Scientist: The binder covers a patch of helices and loops on a response regulator receiver protein from Burkholderiaceae, where hydrophobic side chains lie among histidines, arginines and a glutamate.

The target sequence is MSVYPHPSHCALWTNRCVDVDREQWRILVVDDNAFSAEALAAALESDGFDTRYAFSGVDALHAIDHWVPHVVILDITMPEHDGFATARVLRRIARTREAVIIAFTALGEEIVRPEGLHAGFDGYCQKGNPPAALVHLIARLVH

The starting minibinder, 72 residues long, is PRRPYTRKAKKGIARAAELTVEELEPLLDLEVAFAALRRQSEEDGDGPMTDNEAVDVFLDRIDLYDAKAAAQ

Computed backbone of the complex, before any changes:
């Protein structure tokens, strides 16, 4: 008897996708927990993505100065500016306005979705699952 | 509760509240807004505005613009 992790821990909320070949994708991970950010970035690098990380909304703004992500994996619960605030800023920057923004958080989807959609998030994955769940969600962002 | 805004951020927020929708619209560009906020803070004699302070003001501007635009 086998048990799957259910895809219900990850979801896409919009139709936004990445317009370039997957080999060119740049992914930014934003999480105030350095261990979590670095671990997720390493997992994404091992799957062939050009991946960087930042530890705050402000750090994310610096990270995109000369390197524009196609996908931003963004924690919600962060000090100073939470993930909702950070997403709202990213939607106002021309070079990241069309980036796919995925909430990656311990919070449940139903708590995050209403404000997440308003802030400009395109999808959601719950923390606490193997990184493969998020990788599978990201793989769906092809045109 | 959210941490209180700094005095510099409060000044920027108060100034934005006096602007029309048309005056706010160009200040919704992040690079333009940050440059203007930092310049104004130095002209006020308050020293350079930090990135966290500038983000606080910018987020308030988004909310203010949305509210003013909806009222029109």

How do they meet?

Colleague: Binder helix 4 supplies most contacts, helped by helix 3 and the N-terminal loop. Structures and outcomes alike come from computational prediction, with nothing measured. I mark target residues as such; all others are the binder's. Each step starts from the reference, the best design so far.

Scientist: What does R3K/D56A do?

Colleague: R3 forms a salt bridge with target E80, and D56, on helix 4, hydrogen-bonds to target H81. The variant scores far below the start and has no reliable pose. Alanine cannot make that side-chain bond, and lysine may pair less well, so either could contribute.

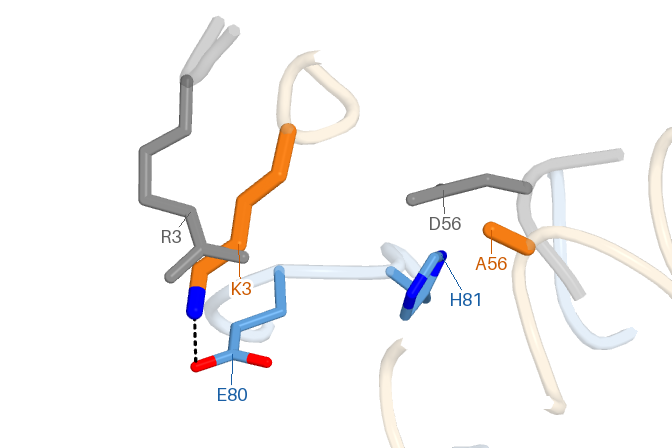
R3K/D56A beside target E80 and H81, with old side chains gray, new ones orange and target residues blue. Throughout, dashed lines are the polar contacts of just the one model drawn; the text follows the consensus of the predictions, so the two can differ.

Scientist: And E43A/N52Y/I62L?

Colleague: E43, on helix 3, has no stable contact. On helix 4, N52 hydrogen-bonds to target H81 and I62 rests against target R92. This scores above the start and becomes the reference. Y52 lies against target V58, E80 and H81, while L62 meets target R88 and R92. L30 gains a backbone hydrogen bond to target R92, which loses its salt bridge with D66. Broader packing probably helps, though no substitution is isolated.

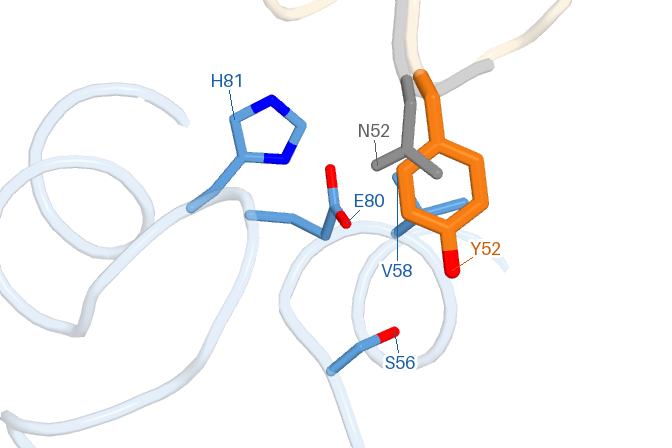
N52Y with target S56, V58, E80 and H81.

Scientist: What about L28W/L62E?

Colleague: L28, on helix 2, grazes target R92, and L62 lies against target R88 and R92. The pair is expected to reduce affinity sharply, and its placement is uncertain. Glutamate might seem suited to arginines, but their hydrocarbon stems may prefer leucine; tryptophan's bulk could also interfere.

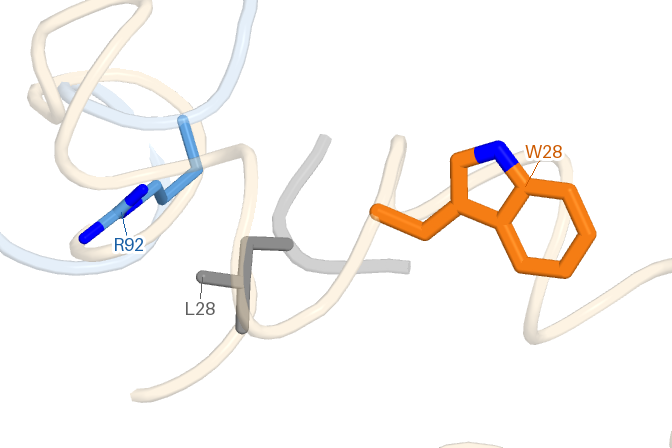
L28W near target R92, overlaid on the earlier pose.

Scientist: How does K10A/A54L fare?

Colleague: Neither K10, on helix 1, nor A54, on helix 4, steadily touches the target. The variant scores above the reference and replaces it. The new residues make no steady contact either, so the interface doesn't explain the gain. A more stable fold is one possibility.

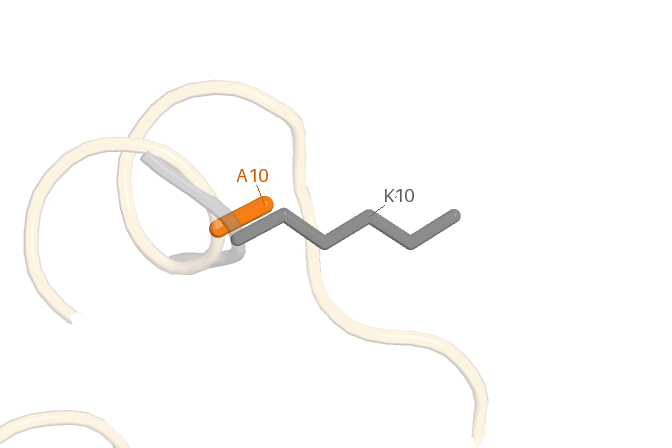
K10A, with no target residue near enough to draw.

Scientist: What happens with R3K/L30Y/L62D?

Colleague: R3 pairs with target E80, L30 on helix 3 nestles against target V89 and I93, and L62 meets target R88 and R92. This scores far below the reference, with no dependable pose. Tyrosine may crowd the hydrophobic patch, and aspartate offers little packing surface.

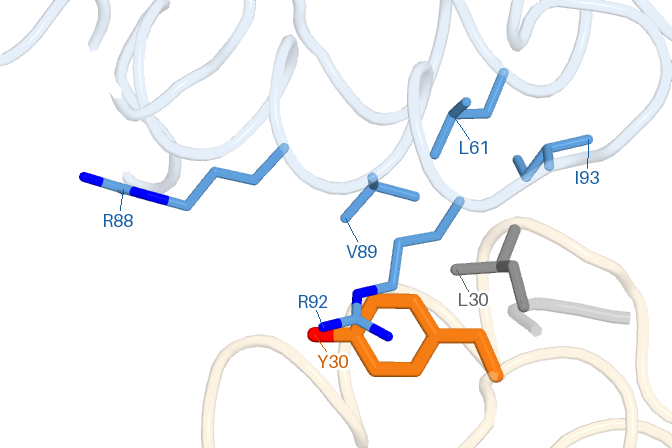
L30Y among target L61, R88, V89, R92 and I93.

Scientist: And L30H/D51Y?

Colleague: L30 covers target V89 and I93, while D51, on helix 4, touches target V58 and hydrogen-bonds to target H62. These substitutions are expected to reduce affinity greatly. No clear arrangement emerges, but histidine may be too polar for its site, or tyrosine too large.

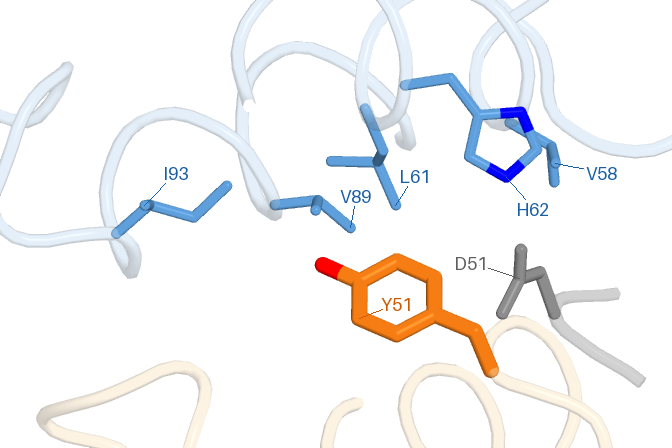
D51Y overlaid on the earlier pose, near target V58, L61 and H62.

Scientist: What comes of E31F/V55N?

Colleague: E31, on helix 3, forms a salt bridge with target R95, and V55, on helix 4, leans on target H81. The result scores far below the reference and cannot be placed reliably. Removing a charge pair while making a packing residue polar is a plausible cause.

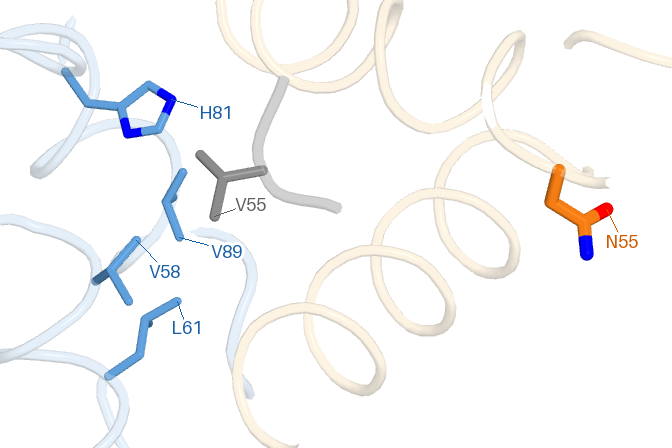
V55N on the earlier pose, with target V58, L61, H81 and V89.

Scientist: How about L59V/L62V?

Colleague: L59, on helix 4, spans target H81, A85 and V89; L62 meets target R88 and R92. This step scores far below the reference, leaving the pose unresolved. Valine is hydrophobic too, but shorter and less favorable in helices, so reach or helix stability may matter.

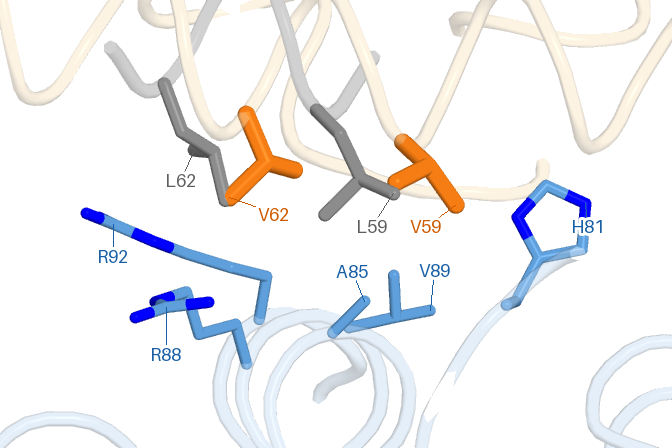
L59V/L62V facing target H81, A85, R88, V89 and R92.

Scientist: And R2P/R61I?

Colleague: R2, in the loop, and R61, on helix 4, lack stable target contacts. The pair is expected to enhance affinity and is carried forward as the reference. P2 just brushes target E80, and I61 has no steady partner. Contacts explain little, though shedding positive charge may suit this arginine-rich surface.

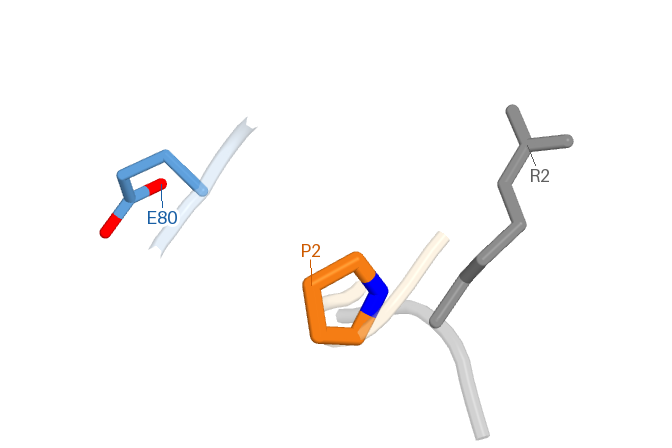
R2P near target E80.

Scientist: What does V55M/L59Q/D66E do?

Colleague: V55 touches target H81, L59 spans target H81, A85 and V89, and D66, on helix 4, grazes target R88. The variant scores below the reference. Yet M55 adds target L61 and V89, Q59 hydrogen-bonds to target R88 and the target A85 backbone, and E66 pairs with target R88 and hydrogen-bonds to target H118. F34 also reaches target L61. Perhaps these gains cannot repay burying a polar glutamine in leucine's place.

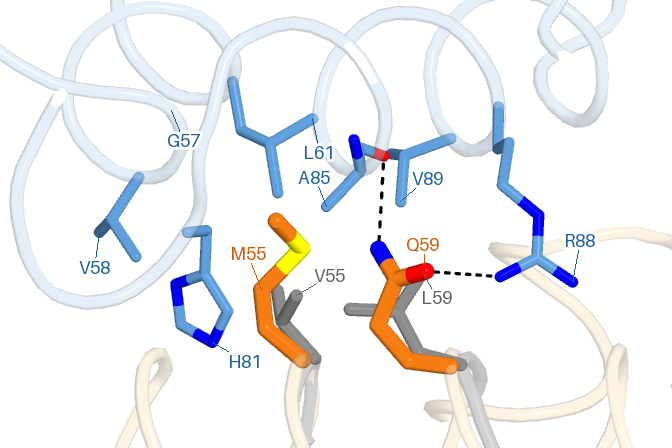
V55M/L59Q with target L61, H81, A85, R88 and V89.

Scientist: What about E31M/D51E/L59V?

Colleague: E31 pairs with target R95, D51 bonds to target H62, and L59 covers the patch around target A85. The combination scores far below the reference, without a trustworthy pose. Lost charge, altered hydrogen-bond geometry and valine's shorter reach could each contribute.

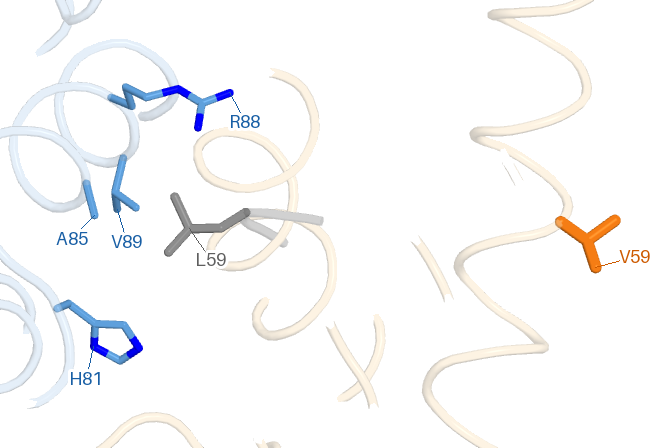
L59V superimposed on the earlier pose, with target H81, A85, R88 and V89.

Scientist: And L28W/D56S?

Colleague: L28 skims target R92, and D56 bonds to target H81. This is expected to reduce affinity substantially. W28 now rests on target R92 and S56 keeps the hydrogen bond, but L30 loses its packing against target V89 and R92. Tryptophan may displace L30, although losing aspartate's charge could also matter.

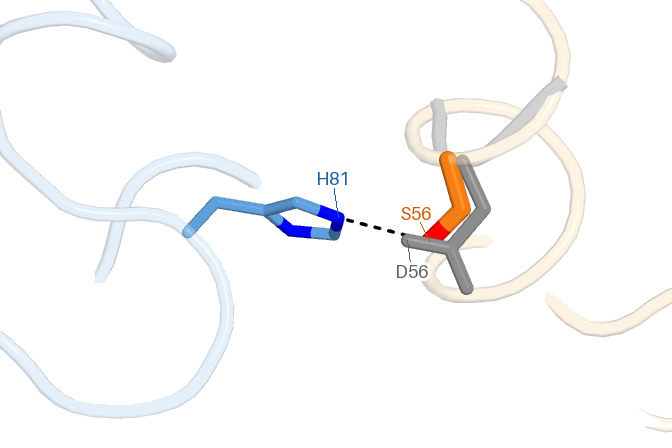
D56S beside target H81.

Scientist: How does I13M/Q40L/Y52F compare?

Colleague: I13, on helix 1, and Q40, on helix 3, have no steady contacts; Y52 touches target V58, E80 and H81. It scores below the reference. M13 and L40 remain unengaged, and F52 loses target V58, while F34 gains target L61. Tyrosine's hydroxyl may help position the ring, but its effect isn't isolated.

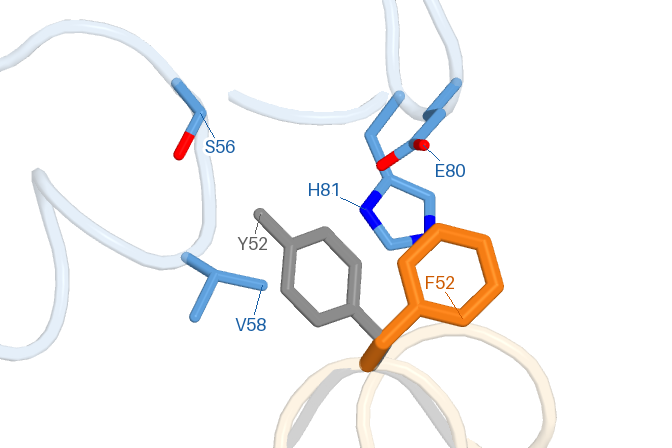
Y52F with target S56, V58, E80 and H81.

Scientist: What happens with E31Y/L59V/L62Y?

Colleague: E31 pairs with target R95, and the leucines cover target H81, A85, R88, V89 and R92. The variant scores far below the reference, its placement unclear. It probably suffers from removing the charge pair and reshaping both packing side chains.

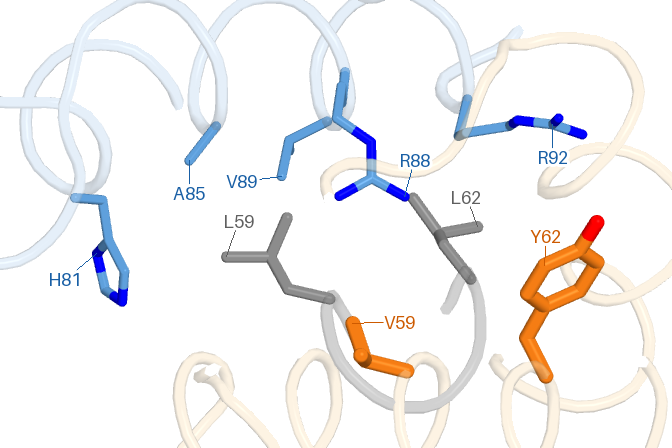
L59V/L62Y on the earlier pose, facing target H81, A85, R88, V89 and R92.

Scientist: And E31H/L59V?

Colleague: Again, E31 pairs with target R95, and L59 spans target H81, A85 and V89. This step is expected to reduce affinity markedly. H31 has no stable partner, V59 retains only target A85, and L30 stops packing against target V89 and R92. That suggests local losses can loosen neighboring contacts.

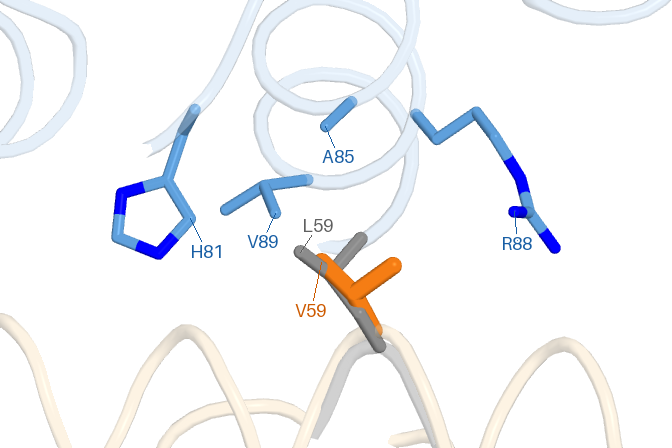
L59V beside target H81, A85, R88 and V89.

Scientist: What comes of Y52R/D56E?

Colleague: Both Y52 and D56 engage target H81, and Y52 also meets target V58 and E80. The pair scores far below the reference, with no convincing pose. Arginine could in principle pair with target E80, but may replace the ring's packing poorly; glutamate may be too long for aspartate's bond.

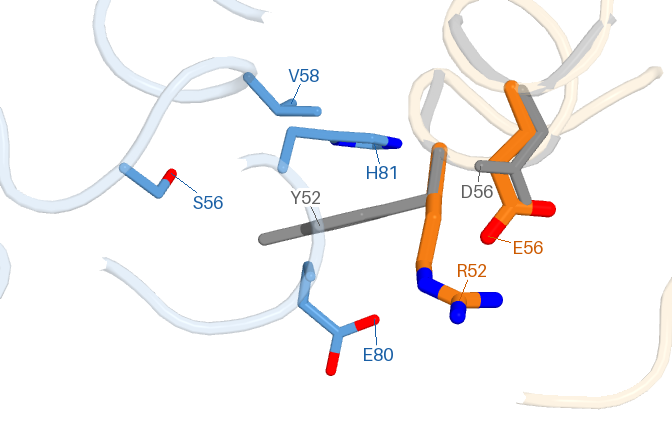
Y52R/D56E overlaid on the earlier pose, with target S56, V58, E80 and H81.

Scientist: How about L30I/E31S/L62F?

Colleague: L30 touches target V89, R92 and I93, E31 pairs with target R95, and L62 meets target R88 and R92. This scores far below the reference. I30 contacts target L61 and I93, S31 loses the salt bridge, and F62 trades target R88 for target V89. Hydrophobic replacements apparently need the matching shape, though the lost charge could also account for it.

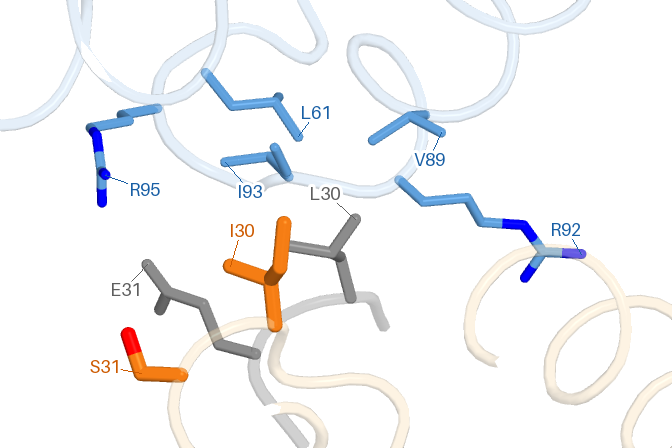
L30I/E31S with target L61, V89, R92, I93 and R95.

Scientist: And Y52K/L59N/L62E?

Colleague: Y52 lies against target V58, E80 and H81, and the leucines continue across target A85, R88, V89 and R92. The substitutions are expected to reduce affinity greatly, and no reliable pose results. Polar replacements likely sacrifice packing that complementary charges cannot recover.

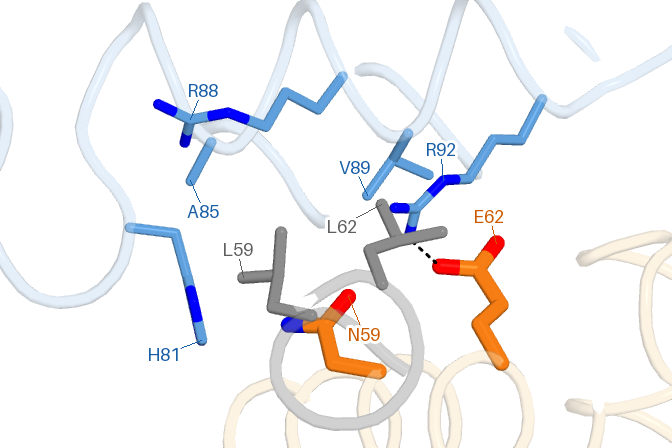
L59N/L62E facing target H81, A85, R88, V89 and R92.

Scientist: Which design is best overall?

Colleague: The one carrying R2P/K10A/E43A/N52Y/A54L/R61I/I62L. It scores far above the start, with a confidently predicted interface.

Its sequence is PPRPYTRKAAKGIARAAELTVEELEPLLDLEVAFAALRRQSEADGDGPMTDYELVDVFLDILDLYDAKAAAQ

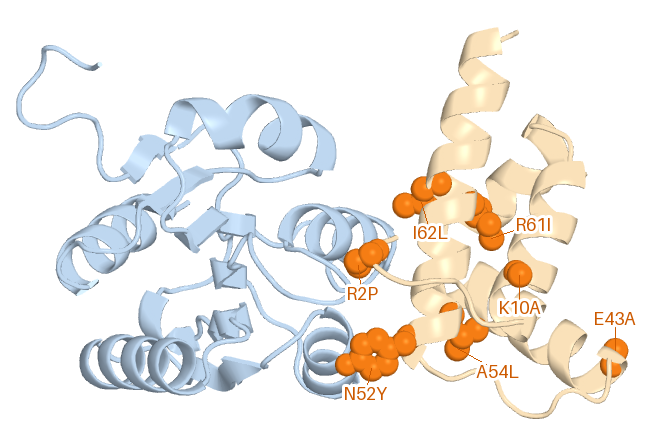
The final complex, with the target pale blue, the binder pale orange and side chains differing from the start as orange spheres.

Scientist: What does this target want from a binder?

Colleague: The predictions favor leucines at binder positions 30, 59 and 62, covering target A85, V89 and I93 and the neighboring arginines, with F58 alongside. They favor tyrosine at 52, with V55 and D56, around target H81. Polar contacts frame this packing: R3 with target E80, E31 with target R95, D51 with target H62, and D63 with target R88.

Variants that shorten, enlarge or polarize those leucines, replace Y52, or remove the acids at 31 or 56 all score lower, though substitutions come in groups and individual blame is uncertain. Extra contacts alone don't ensure a predicted gain, while changes outside the contact surface can bring one.